The target, a histidine kinase/HSP90-like ATPase domain-containing protein from Coriobacteriaceae: MTNSCPVCLTVQADPSFARLVRMTASNVAMLSSMSVDRIEDIRMAAEEAFIYACSTEPGADLSISFDVDSEHVGMTFELGDVAFAEPSEEDPTSAYVDLILGAVCDSYEKREDPATLVLMLKADV

The starting design, a 75-residue minibinder: SEEAREAILAELDKQFEIRVGKLKSKKAKEIARQLYELARESIKNIDPDNPKLMQIIANIAAAVMLRIVIFERQS

Folding the sequences together gives this model.
């Protein structure tokens, strides 16, 4: 496998790793021009995407790739062979993911086959 | 019943305001308020004849309060 991104993290989709994921995202963001407030946004985005992964494939291997330059932080969560859940009355997780990521990311994308969350946050400059 | 649902919503409103008041980040408070408004509307729109009504309310409340606790840890 190539290591073309600055940081690649593989963890089990288990809530016990949430701090590792959050702090890795924070440390990556320090390589860009991110303000303190945007670093908080990156932590929120990373943890919310991780919560979604844990709900979708608990205990599965999760690959997280970070792509950074002076103006952007990109985070890619490879969720594997799952489908993105449709909103339901009984499980608000997907609606909350959309609300939180929509509020903090400049863009995010749900790719299918395989399911992948792609997040992008710009620096405030 | 509608009375029971409204009583639960009133209690959730109180608990939400206490918890959001503990957040230090303005953005975290704003997102938490948007999230709670979504949750509150979801609870109000549940079919009152749904046999799982109270279970669904509890699930929504737990999900939104989990995020607020997470936001508190980050601030």
């Amino acid at each position: 496998m190539t290591n073309s991104c600055p940081v690649c993290l593989t963890v089990q989709a288990d809530p016990s790793f949430a701090r590792l994921v959050r702090m890795t995202a924070s440390n990556v963001a320090m390589l860009s021009s991110m303000s303190v407030d945007r670093i908080e946004d990156i932590r929120m985005a990373a943890e919310e995407a991780f919560i979604y992964a844990c709900s979708t494939e608990p205990g599965a291997d999760l690959s997280i790739s970070f792509d950074v330059d002076s103006e952007h932080v990109g985070m890619t969560f490879e969720l594997g062979d799952v489908a993105f859940a449709e909103p339901s009355e009984e499980d608000p997780t997907s609606a909350y993911v959309d609300l939180i990521l929509g509020a903090v990311c400049d863009s995010y994308e749900k790719r299918e086959d395989p399911a992948t969350l792609v997040l992008m946050l710009k620096a405030d400059v | 019943s509608e009375e029971a649902r409204e009583a639960i919503l009133a209690e959730l409103d109180k608990q939400f305001e206490i918890r959001v008041g503990k957040l230090k980040s303005k953005k975290a408070k704003e997102i938490a308020r948007q999230l709670y408004e979504l949750a509150r509307e979801s609870i109000k729109n549940i079919d009152p004849d749904n046999p799982k009504l109270m279970q669904i309310i509890a699930n929504i409340a737990a999900a939104v309060m989990l995020r607020i606790v997470i936001f508190e840890r980050q601030s």

The site is mostly helical. Target Y96, L99, I100 and A103 form a hydrophobic patch, flanked by a charged stretch including D41, R43, E47 and E48 and by an acidic loop carrying E89 and E90. The binder lays its second and third helices across this surface. All structures and binding effects here, however plausible, are computed rather than measured.

## Step 1: I56Y+R67K

In the binder's third helix, I56 rests against target E89 and E90, while R67 forms a salt bridge with target E48 and leans on Y96. The pair is predicted to weaken binding sharply. No reliable pose emerges, so whether tyrosine's bulk or lysine's shorter reach matters more stays open.

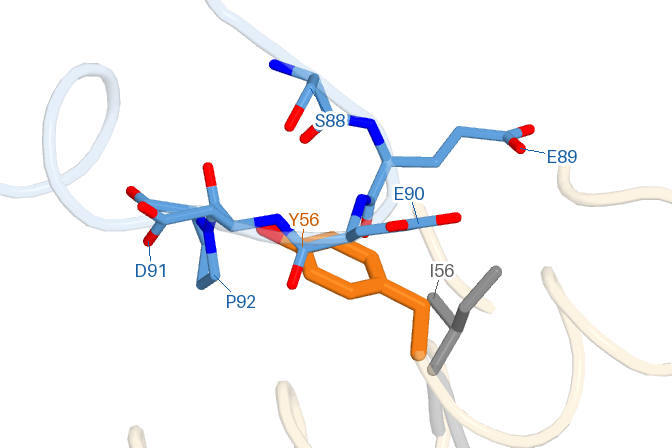
I56Y overlaid on the earlier pose near target E89 and E90, with the old side chain gray, the new orange and target residues blue. These views use one predicted model apiece and draw its polar contacts as dashes; the text follows the consensus of the predictions, so the two can differ.

## Step 2: L38V+K52V

Binder L38, in the second helix, touches target Y96, and the loop residue K52 pairs with target E90. Predicted binding is much weaker, with no dependable placement. The valines remove a charge and may leave a gap beside the ring.

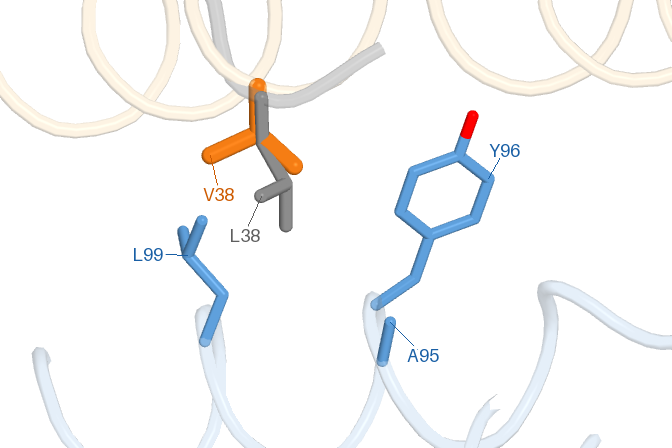
L38V beside target A95, Y96 and L99.

## Step 3: L38I+A39I

Both binder positions face target Y96, L38 in contact and A39 only grazing it. This is predicted to weaken binding greatly. The pose is uncertain, but two β-branched side chains might crowd the tyrosine.

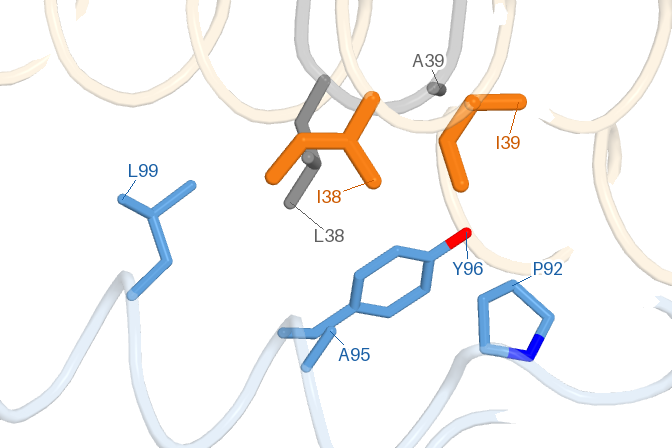
L38I+A39I near target P92, Y96 and L99.

## Step 4: I31F+I46K+A63E

Binder I31 meets target A103, the loop residue I46 brushes target E89, and A63 lies against target Y96. Modelled binding falls steeply, leaving no trustworthy contacts. Glutamate facing the ring or an oversized phenylalanine could each be responsible.

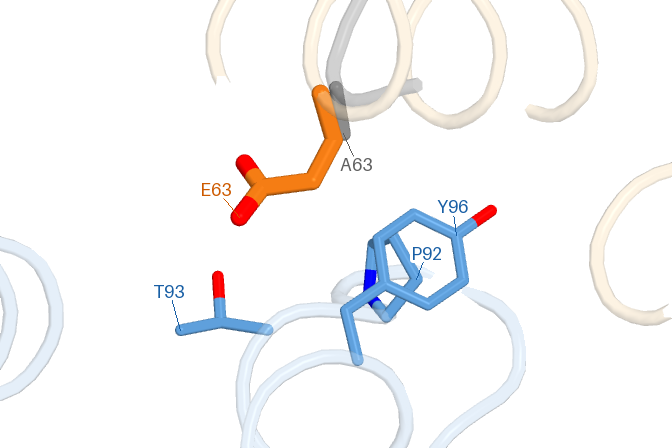
A63E overlaid on the earlier pose, with target P92, T93 and Y96.

## Step 5: R67S+Q74N

Binder R67 engages target E48 and Y96; further along the helix, Q74 contacts target R22 and R43 and hydrogen-bonds to E47. Shortening both is predicted to weaken binding severely, and the complex is poorly defined. Serine cannot replace the salt bridge, a plausible cost.

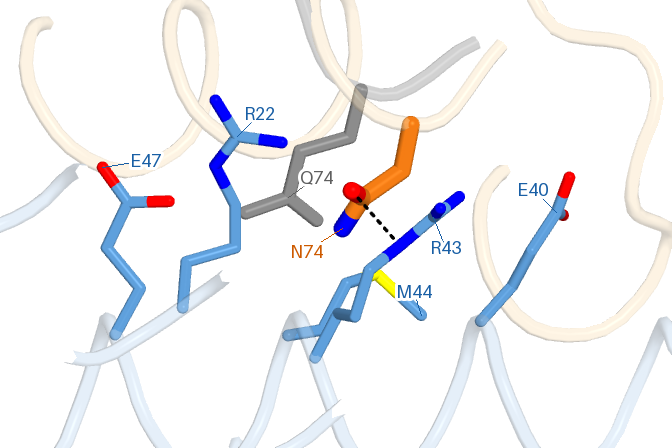
Q74N among target R22, R43 and E47.

## Step 6: I31Y+I56E+N59K

Binder I31 sits on target A103, I56 meets target E89 and E90, and N59 just reaches the latter. The prediction is far weaker binding without a settled pose. The acidic loop may repel the new glutamate, and tyrosine may be too large.

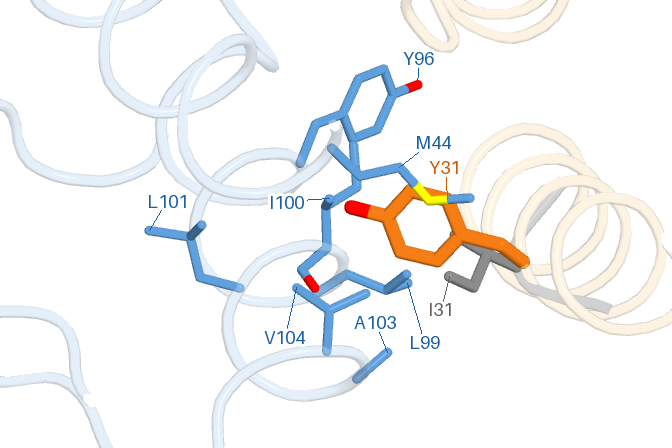
I31Y overlaid on the earlier pose near target I100, A103 and V104.

## Step 7: K27E+I31V

Binder K27 pairs with target D41, though close to the like-charged R38; a helical turn away, binder I31 covers target A103. These substitutions are predicted to weaken binding substantially. No clear pose results, but facing an aspartate with glutamate probably costs more than relieving the positive repulsion gains.

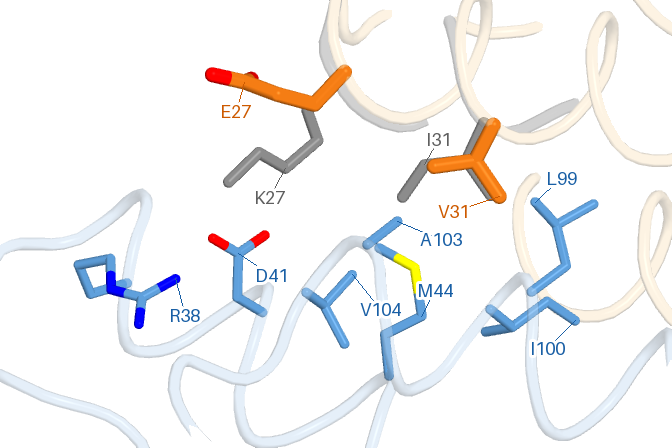
K27E+I31V with target R38, D41 and A103.

## Step 8: A63G+Q74N

Binder A63 touches target Y96, and Q74 spans target R22, R43 and E47. The pair is predicted to strengthen binding and becomes the working design.

G63 only skims the ring, while N74 keeps the E47 hydrogen bond and adds a backbone hydrogen bond with R43. Binder I60 gains a backbone hydrogen bond with target Y96, and R67 reaches target I100. Against that, binder K52 loses its salt bridge and R73 approaches the like-charged target R22. The smaller residues may let the helix settle closer. Since Q74N is tolerated here, R67S looks the likelier problem in step 5.

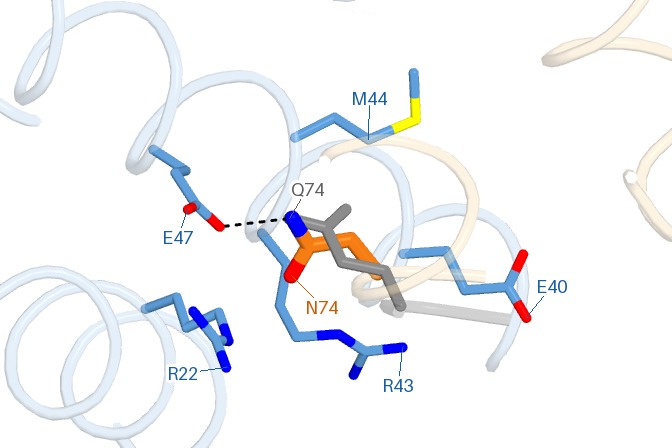
Q74N with target R22, R43 and E47.

## Step 9: L35M+R67K

Binder L35 nestles against target Y96, L99 and I100, and R67 now touches target E48, Y96 and I100. Predicted binding weakens markedly. M35 keeps the same partners and K67 keeps the salt bridge and Y96, but loses I100. Binder I60's hydrogen bond and I70's contact with target E47 also go, although L38 gains target L99. Charge alone may not substitute for arginine's shape, though methionine could contribute.

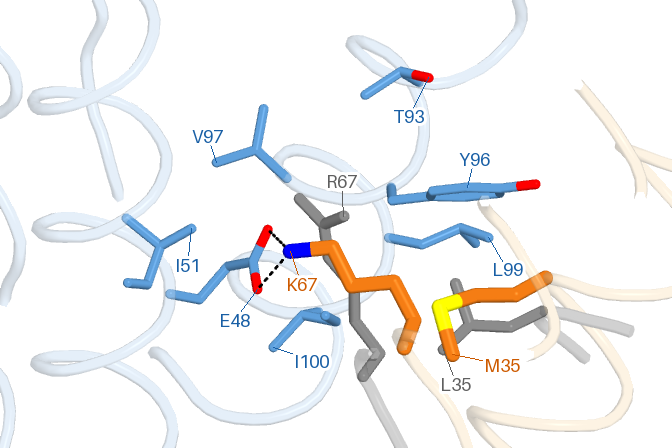
L35M+R67K around target E48, Y96 and I100.

## Step 10: R67F+F71M

Binder R67 supplies the bridge to target E48, and F71 covers target M44 and I100. Replacing them is predicted to weaken binding heavily, with no credible pose. Extra hydrophobicity at 67 apparently does not repay the lost charge pair, at least alongside methionine.

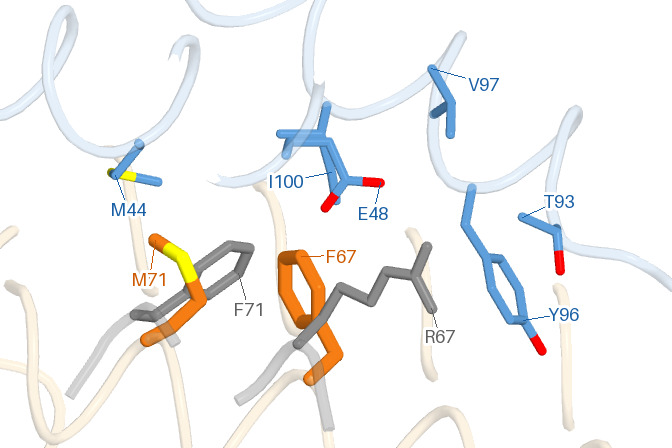
R67F+F71M overlaid on the earlier pose near target M44, E48 and I100.

## Step 11: K27H+Q34M+I70H

Binder K27, Q34 and I70 contact target D41, L99 and E47, respectively. Computed binding is far weaker and the placement unreliable. Histidine, being mostly neutral, probably forfeits the D41 salt bridge, though the three effects cannot be separated.

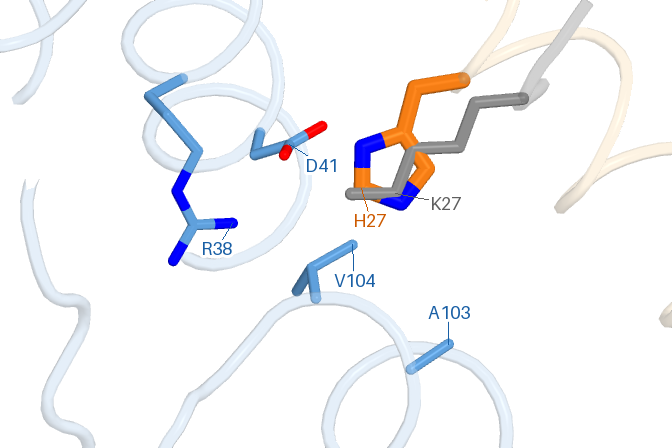
K27H near target R38 and D41.

## Step 12: I31W+I60M

Binder I31 adjoins target A103, while I60 touches target P92 and makes the backbone hydrogen bond with Y96. A large loss of binding is predicted. With the geometry unresolved, crowding by tryptophan is only a reasonable guess.

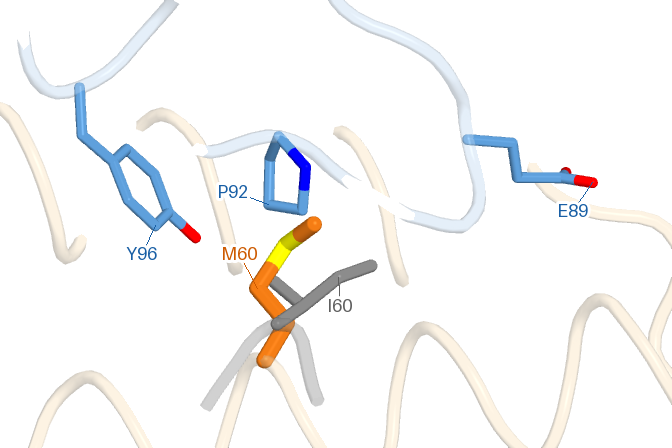
I60M overlaid on the earlier pose beside target E89, P92 and Y96.

## Step 13: L35M+G63Y+R73D

Binder L35 sits on the hydrophobic patch, G63 skims target Y96, and R73 pairs with target E47 near R22. The combination is predicted to weaken binding drastically and yields no stable placement. Tyrosine may not fit where glycine does, and aspartate could repel E47.

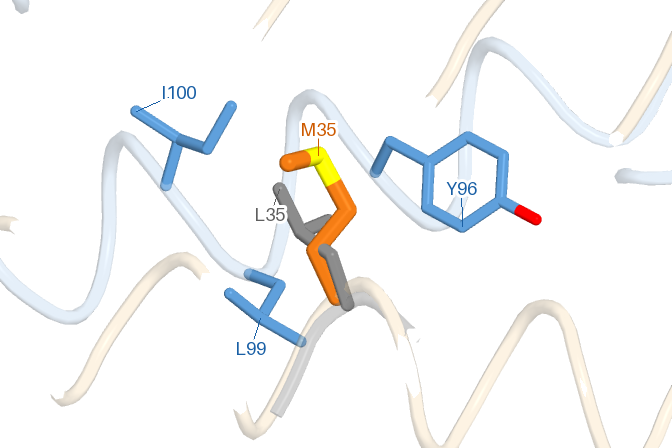
L35M against target Y96, L99 and I100.

## Step 14: Q34I+I70K+F71V

Binder Q34 meets target L99, I70 meets target E47, and F71 lies over target M44 and I100. Expected binding drops a long way, and the new contacts cannot be assigned. Valine likely leaves much of the ring's space empty.

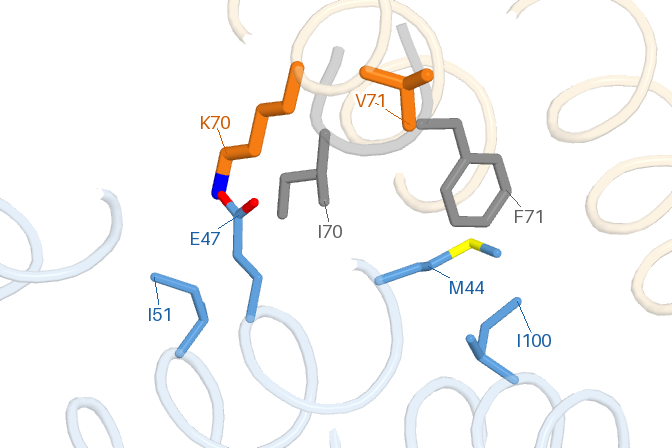
I70K+F71V with target M44, E47, I51 and I100.

## Step 15: K52N+S75Q

Binder K52 now only grazes target E90, as the terminal S75 does target E40. These substitutions are predicted to strengthen binding, and both join the working design. N52 has no lasting contact and Q75 merely brushes target E40 and R43, which explains little. The benefit may be indirect: binder N50 now hydrogen-bonds to target E90, and binder I60 packs against it.

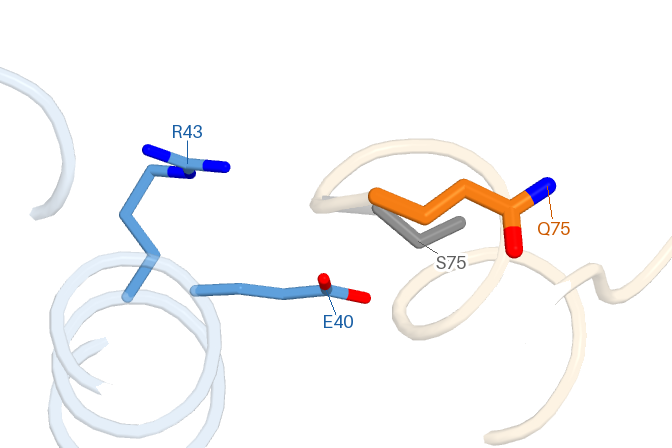
S75Q near target E40 and R43.

## Step 16: E6Q+I46L+I70L

Binder E6, in the first helix, makes no consistent target contact; I46 brushes target E89, and I70 touches target E47. Predicted binding strengthens, and all three are carried forward. L46 packs against target E89 and E90, L70 adds target I51, and Q6 stays off the interface. Leucine's different branching probably improves the fit, though no substitution is tested alone.

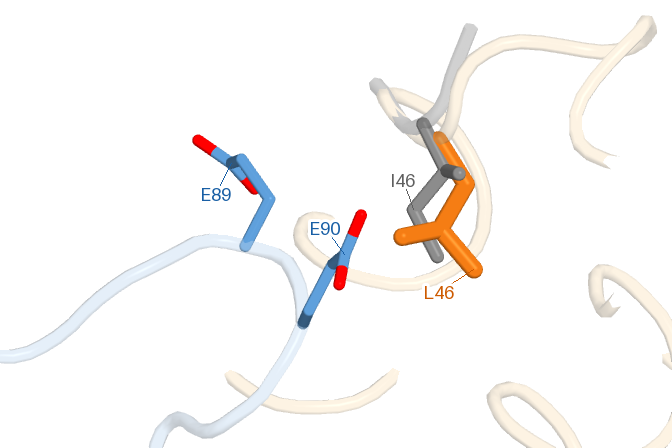
I46L beside target E89 and E90.

## Step 17: N45K+N74S

Binder N45, ending the second helix, touches target E89, and N74 hydrogen-bonds with target R43 and E47. Predicted binding is essentially unchanged, so the working design stays. K45 touches E89 without forming a salt bridge, and S74 retains only the backbone hydrogen bond with R43. Either the E47 bond is dispensable or the two effects cancel.

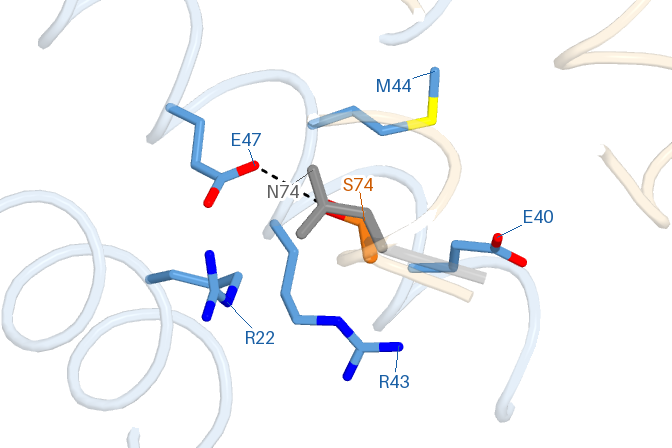
N74S near target R43 and E47.

## The resulting design

The best design carries E6Q+I46L+K52N+A63G+I70L+Q74N+S75Q and is predicted to bind far more strongly than the start: SEEARQAILAELDKQFEIRVGKLKSKKAKEIARQLYELARESIKNLDPDNPNLMQIIANIAAGVMLRIVLFERNQ

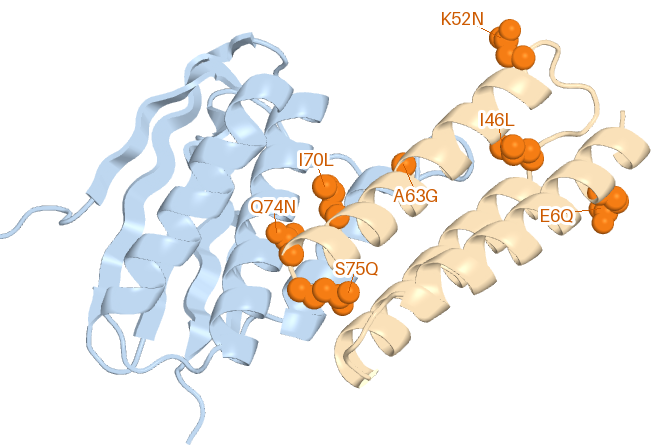
The final complex, target pale blue and binder pale orange, with side chains that differ from the start as orange spheres.

## What the target wants

The predictions favor close aliphatic packing on the hydrophobic patch: binder L35, L38, A39 and V64 around target Y96, and I31 on target A103. Beside these, they favor phenylalanine at binder 71 over target M44 and I100, leucine at 70 reaching target I51, and a minimal side chain at 63.

At the polar edges, they favor binder K27 opposite target D41, R67 opposite target E48, and a short polar residue at 74 by target R43. Binder L46, I56 and I60 pack against the acidic loop, with a hydrogen bond from N50 and no apparent need for a salt bridge.

Because substitutions always come in groups, the warnings are inferences. The predictions disfavor replacing binder R67, even with lysine, swapping I31 for valine or an aromatic, β-branching at 38, bulk at 63, losing the ring at 71, and placing acidic residues opposite the target's carboxylates.